Engineer: What surface does the binder cover on this target, a bacterial NADAR domain-containing protein?

Target: MGRAVRGFDDAAWKHAAFDLVVQGNLAKFSQHAAMGEFLLRTGEQVLVEASPYDAIWGIGMAASHADAREPARWRGQNLLGFALMAVRDRLRAG

Starting nanobody: QVQLQESGGGLVQAGGSLRLSCAASGTDLSIYIVGWYRQAPGKERELVAGISTGGSTFYADSVKSRFTISRDNAKNTVYLQMNSLKPEDTAVYYCAAVTIRRRPGLYWGQGTQVTVSS

In silico complex, binder last:
Amino acid sequence: MGRAVRGFDDAAWKHAAFDLVVQGNLAKFSQHAAMGEFLLRTGEQVLVEASPYDAIWGIGMAASHADAREPARWRGQNLLGFALMAVRDRLRAG
Amino acid sequence: QVQLQESGGGLVQAGGSLRLSCAASGTDLSIYIVGWYRQAPGKERELVAGISTGGSTFYADSVKSRFTISRDNAKNTVYLQMNSLKPEDTAVYYCAAVTIRRRPGLYWGQGTQVTVSS
């Protein structure tokens, strides 16, 4: 069960939103060494945005929910988690 | 309700400058990653510049060193200073804002035309 991004539902604009989130965070984490080091120290862990009201950028449940640790049972796509893992990969390669 | 309004577009000679503004209402823009996109006729929309919530900036290679993005949180506005403009910069420029915090959302302005004549 997903939730549309507020303010605009066009699929083309949604793809632009993901790119903007990735590029903005890449700039932030690459330009602030302590933040970049923190992100790199998460290793290969799956990064999770526990948000009960956001099934697009988060997992659609609070961190305290029993299923938050079971990706197969999430109610959201966790796109913020995926964006940050992409940033982590980019930082590791550079 | 959240609204973004672009301004500052127009006709300018090659080599000239323009400053675009993206003013927000209905929300605090300081919690958004803000980007400027442009779309020329017959081309795909491209991200040309952006600024994170913490002020970190990024630019497409085609505009690096010529364009500068900045944020004035007190005026709830993001700017794109465009210098050394070229005919190939001609496009409709769109402001976009995305936040994952509190009330996740993606918002776009209606666009402002920039035309660079030779």
């Amino acid at each position: 069960m997903g939730r549309a991004v507020r303010g605009f539902d066009d699929a083309a604009w949604k793809h632009a939103a993901f790119d903007l989130v990735v590029q903005g965070n890449l700039a932030k984490f690459s330009q602030h060494a302590a933040m970049g080091e923190f992100l790199l120290r998460t290793g290969e862990q799956v990064l999770v945005e526990a948000s009960p009201y956001d099934a697009i950028w988060g997992i659609g449940m609070a961190a305290s929910h029993a299923d938050a640790r079971e990706p197969a049972r999430w109610r959201g796509q966790n796109l913020l988690g995926f964006a940050l893992m992409a940033v982590r990969d980019r930082l590791r390669a550079g | 309700q959240v609204q973004l309004q672009e301004s500052g577009g127009g006709l300018v000679q090659a080599g000239g400058s323009l400053r675009l503004s993206c003013a927000a209402s209905g929300t605090d823009l300081s919690i958004y990653i803000v980007g400027w996109y442009r779309q020329a006729p017959g081309k795909e929309r491209e991200l040309v510049a952006g600024i994170s919530t913490g002020g970190s900036t990024f630019y497409a290679d085609s505009v690096k060193s010529r364009f500068t993005i900045s944020r004035d949180n007190a005026k709830n506005t993001v700017y794109l200073q465009m210098n050394s403009l070229k005919p190939e910069d001609t496009a409709v420029y769109y402001c976009a804002a995305v936040t994952i915090r509190r009330r996740p959302g993606l918002y776009w302005g209606q666009g402002t035309q920039v035309t660079v004549s030779s």

Analyst: Mostly a helical face, with target W13, L20, V21 and G24 along it and loops carrying D54 and W57 alongside. Every structure and binding effect here is computed, not measured. Numbering is sequential along each chain, with no antibody scheme. Each step changes the template, the best binder so far.

Engineer: The first step makes two changes: S to F at position 52 and F to L at position 58. In CDR2, S52 grazes target G24, while F58 rests on target L20, Q23, G24 and A27. What is the net effect on binding?

Analyst: A predicted loss, with no reliable pose, so the template stays. Added bulk or the missing ring could be responsible.

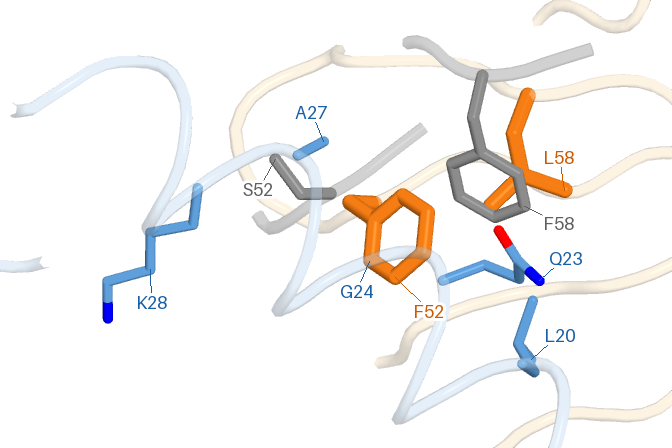
S to F at position 52 and F to L at position 58 near target L20, Q23 and G24, with old side chains gray, new ones orange and target residues blue. Throughout, dashed lines are the polar contacts of just the one model drawn; the text counts only contacts that most of the models share.

Engineer: In CDR3, take P to S at position 104 and G to N at position 105. P104 touches target D54; G105 has no lasting contact. Is affinity intact?

Analyst: Yes, predicted affinity is about the same, and neither is kept. S104 loses its contact while N105 hydrogen-bonds to target W57, perhaps an even trade.

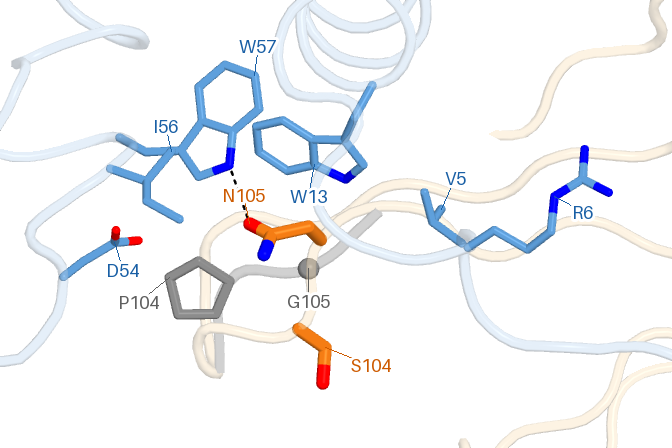
P to S at position 104 and G to N at position 105, near target D54 and W57.

Engineer: I33 in CDR1 contacts target L20 and G24, and R103 in CDR3 brushes target R6. With I to Y at position 33, S to N at position 52 and R to P at position 103, does binding go down?

Analyst: No, predicted binding rises, and all three enter the template. Y33 adds packing on target V21 and a hydrogen bond to target N25. N52 hydrogen-bonds to the backbone of target G24, accessible because glycine lacks a side chain. P103 makes no steady contact. The new bonds plausibly help, but no change is isolated.

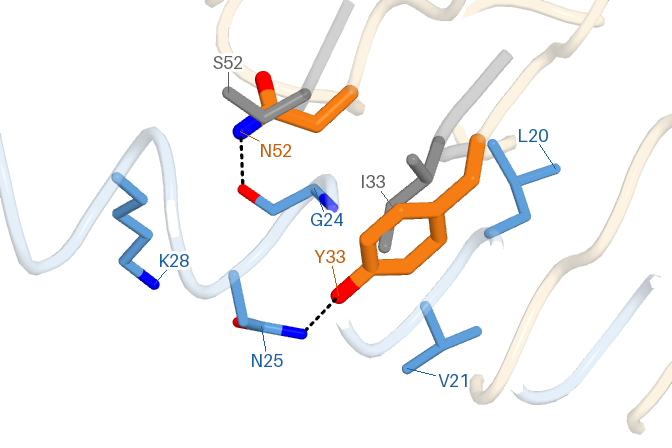
I to Y at position 33 and S to N at position 52, near target V21, G24 and N25.

Engineer: Classify G to L at position 35 with F to L at position 58. G35 in CDR1 skims target L20, and F58 covers target L20, Q23 and G24.

Analyst: Strongly detrimental in the prediction, and not kept. No dependable pose emerges. L35 may crowd the helix, though L58 is again a suspect.

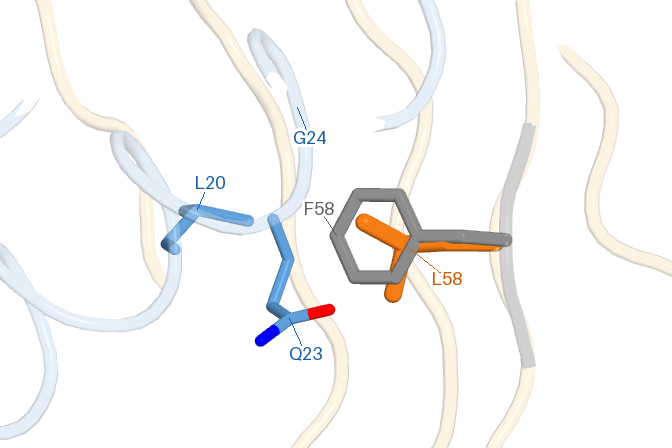
F to L at position 58, overlaid on the template's pose, near target L20, Q23 and G24.

Engineer: R102 in CDR3 leans on target Y53. What is the net effect of R to V at position 102?

Analyst: Essentially none predicted, so R102 stays. Valine also meets target Y53, suggesting the charge is dispensable. Elsewhere, binder W108 gains target A16 and binder Y94 loses target W13.

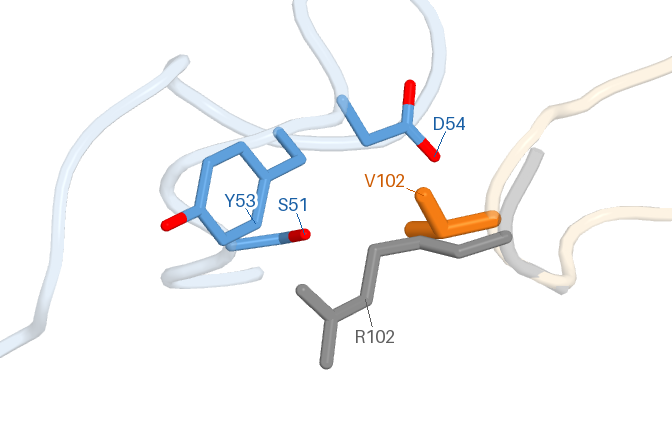
R to V at position 102, near target Y53 and D54.

Engineer: Now F to L at position 58, on that same helix patch, with T to V at position 99, where the CDR3 threonine grazes target W57. Is affinity intact?

Analyst: No, predicted affinity drops sharply, without a trustworthy pose, and the template stands. L58 recurs in these losses, but always with another change.

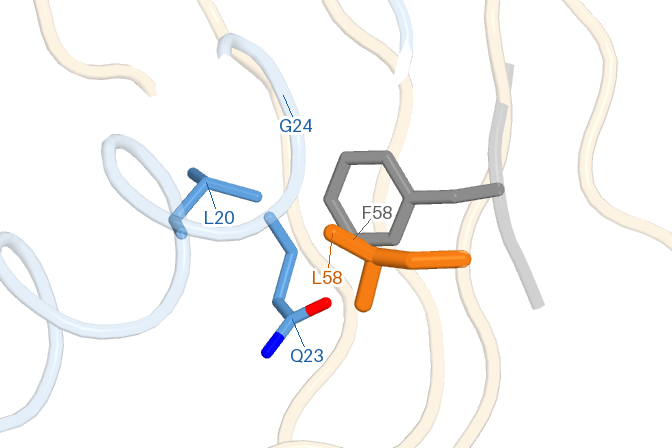
F to L at position 58, near target L20, Q23 and G24.

Engineer: If I introduce only F to S at position 58, replacing the ring over target L20, Q23 and G24, does binding go down?

Analyst: Yes, steeply in the prediction, and no pose is credible. F58 stays, and this step isolates its importance. A broad, flat ring probably covers the shallow spot at target G24 as a small polar side chain cannot.

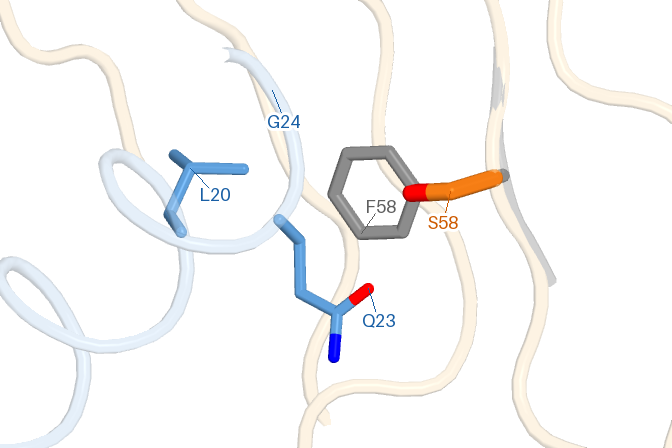
F to S at position 58, near target L20, Q23 and G24.

Engineer: I100 in CDR3 sits against target W57 and L80. How do you classify I to F at position 100?

Analyst: Neutral by prediction, so I100 remains. F100 keeps both contacts and reaches target V21. Binder Y33 gains packing on target N25, while binder V98 loses target A17. This hydrophobic patch seems to accept a ring without rewarding it.

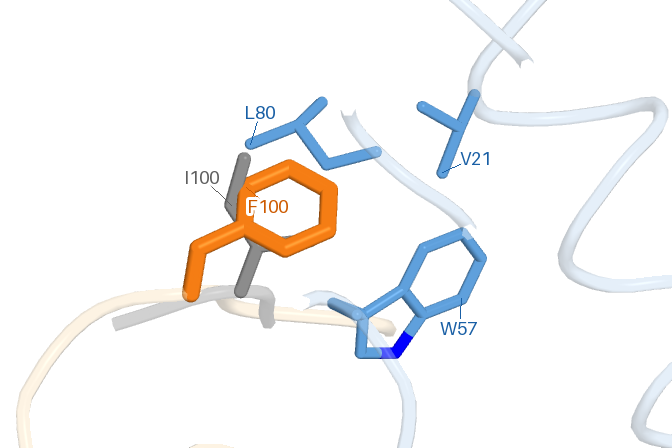
I to F at position 100, near target V21, W57 and L80.

Engineer: Next come Y to R at position 33, I to M at position 100 and R to Y at position 102. Y33 engages target L20, V21, G24 and N25; I100, target W57 and L80; R102, target Y53. What is the net effect?

Analyst: A large predicted loss, with no reliable pose, and none is kept. Arginine's charge may suit that largely nonpolar helix patch poorly, but the effects cannot be separated.

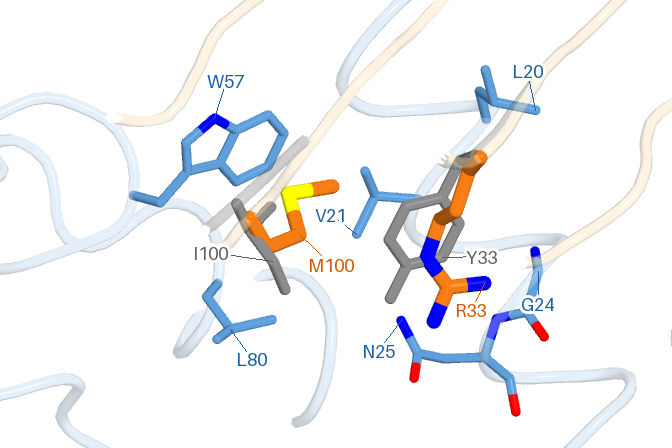
Y to R at position 33 and I to M at position 100, overlaid on the template's pose, near target L20, V21 and W57.

Engineer: T99 brushes target W57, and I100 contacts target W57 and L80. Do T to I at position 99 and I to A at position 100 leave affinity intact?

Analyst: No, predicted affinity falls, the pose is uncertain, and the template stays. Alanine probably leaves the hydrophobic patch underfilled, though I99 may contribute.

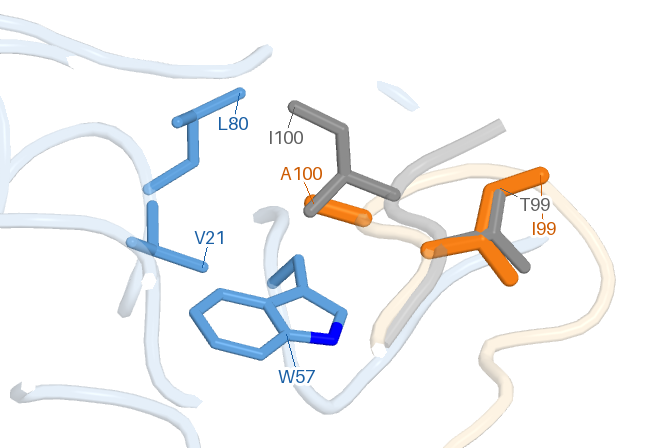
T to I at position 99 and I to A at position 100, near target V21, W57 and L80.

Engineer: S56 in CDR2 hydrogen-bonds to target Q31, and T99 still grazes target W57. With S to M at position 56 and T to S at position 99, does binding go down?

Analyst: No, it is predicted to rise, and both join the template. M56 trades the hydrogen bond for packing along target A27, K28 and Q31, while S99 stays at the fringe of target W57. Methionine's long, flexible chain may bury more surface, although S99 could share the credit.

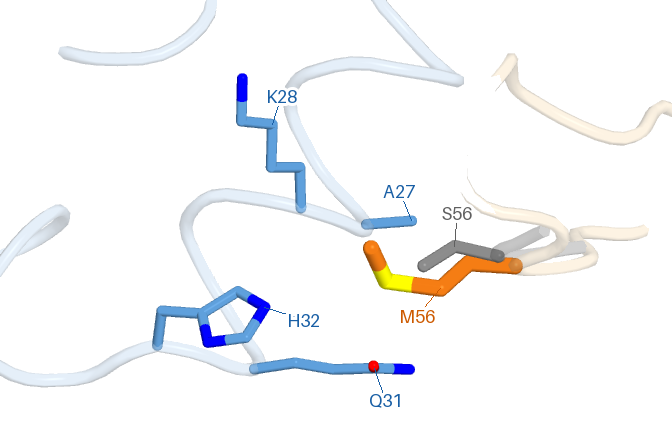
S to M at position 56, near target A27, K28, Q31 and H32.

Engineer: Classify F to P at position 58 with G to D at position 105. F58 still covers target L20, Q23 and G24; G105 now brushes target F8.

Analyst: Strongly detrimental by prediction, with no dependable pose, so neither is kept. Losing the ring could suffice, and proline may also distort the strand. The role of D105 is unclear.

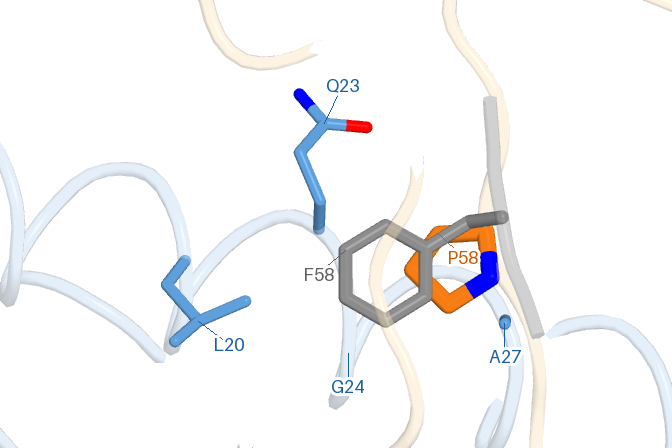
F to P at position 58, near target L20, Q23, G24 and A27.

Engineer: R101 in CDR3 has no lasting target contact. What is the net effect of R to G at position 101?

Analyst: A predicted gain, and G101 enters the template. Its backbone hydrogen-bonds to target D54, and binder P104 picks up target I56. Glycine's flexibility probably lets the loop settle closer.

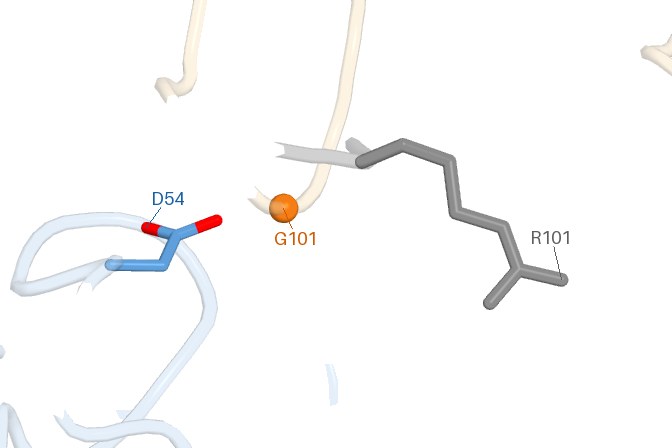
R to G at position 101, near target D54.

Engineer: Y107 in CDR3 rests on target R6. Does Y to F at position 107 leave affinity intact?

Analyst: Yes, predicted affinity barely moves, and Y107 stays. F107 has no steady contact, so this edge interaction seems to add little.

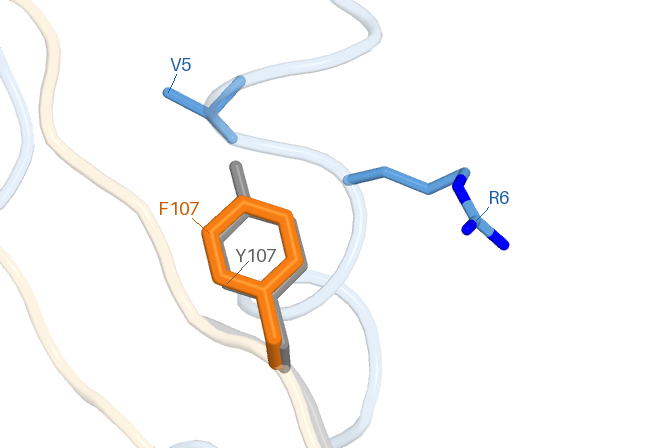
Y to F at position 107, near target V5 and R6.

Engineer: G50 in CDR2 skims target L20, and I100 now touches target V21, W57 and L80. With G to T at position 50 and I to V at position 100, does binding go down?

Analyst: Yes, heavily in the prediction, without a credible pose. The template stands. Threonine may crowd target L20, valine may be too short for its patch, or both.

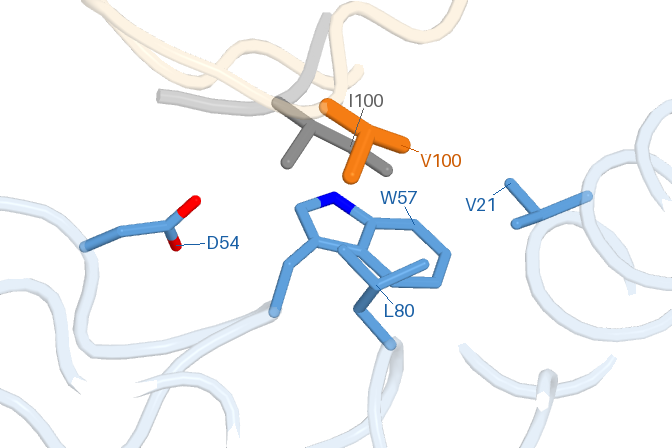
I to V at position 100, near target V21, W57 and L80.

Engineer: G105 only brushes target F8. Classify G to H at position 105.

Analyst: Strongly detrimental by prediction, so G105 stays. H105 reaches target I56 and W57, but binder Y94 loses target W13 and binder W108 loses target D10. The ring may shift the binder and loosen those framework contacts. Asparagine was tolerated alongside S104 in an earlier template, so glycine may not be the only fit.

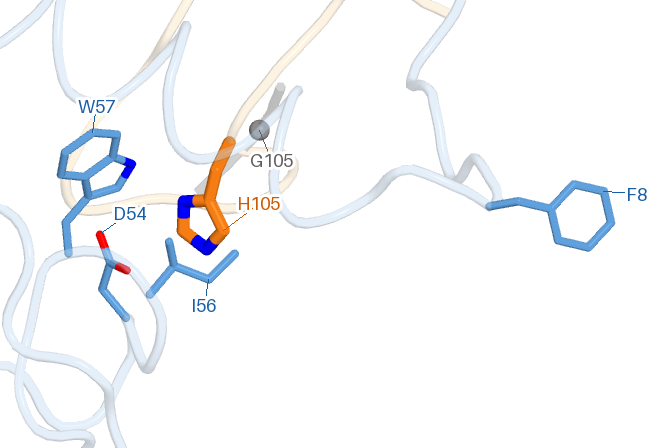
G to H at position 105, near target F8, I56 and W57.

Engineer: M56 lies along target A27, K28, Q31 and H32, with G105 beside target F8. What is the net effect of M to S at position 56 with G to H at position 105?

Analyst: A large predicted loss, and neither is kept. S56 touches target A27 and regains the hydrogen bond to target Q31. H105 has no steady contact, and the same framework contacts disappear. Histidine alone already costs heavily, so serine's share is unclear.

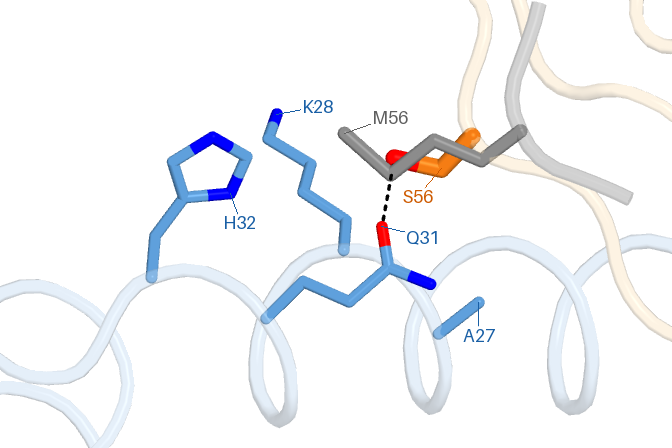
M to S at position 56, near target A27, K28, Q31 and H32.

Engineer: Which design comes out best overall?

Analyst: The template carrying Y33, N52, M56, S99, G101 and P103. Its modelled interface is confident, and its predicted binding is far better than the start's.

Final sequence: QVQLQESGGGLVQAGGSLRLSCAASGTDLSIYYVGWYRQAPGKERELVAGINTGGMTFYADSVKSRFTISRDNAKNTVYLQMNSLKPEDTAVYYCAAVSIGRPPGLYWGQGTQVTVSS

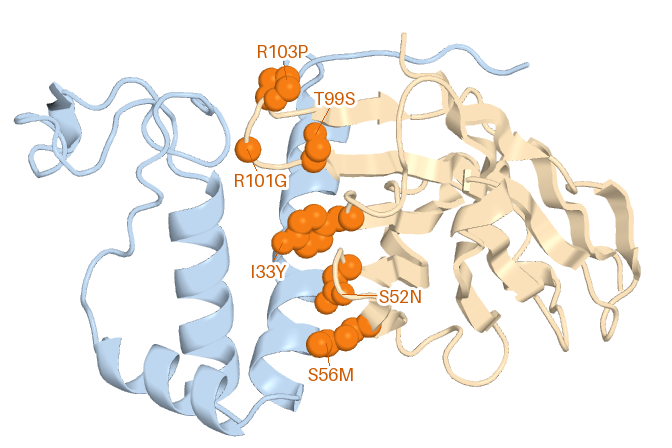
The whole final complex, target pale blue and binder pale orange, with side chains that differ from the start as orange spheres.

Engineer: What does this target want from a binder?

Analyst: The predictions favor nonpolar cover of its helix, with well-placed hydrogen bonds. On the binder, that means F58's ring over target L20, Q23 and G24, and a sizeable hydrophobe, I or F, at position 100 against target W57 and L80. G101 offers its backbone to target D54, while framework Y37, Y94 and W108 gather around target W13. Y33, N52 and M56 also look favorable, supplying a hydrogen-bonding ring, an amide and a long nonpolar chain, though each arrives with other changes.

The predictions argue against removing the ring at position 58 or placing histidine at position 105. On evidence from combined changes only, they also discourage shrinking position 100, putting arginine at position 33, or enlarging G35 or G50 beside target L20.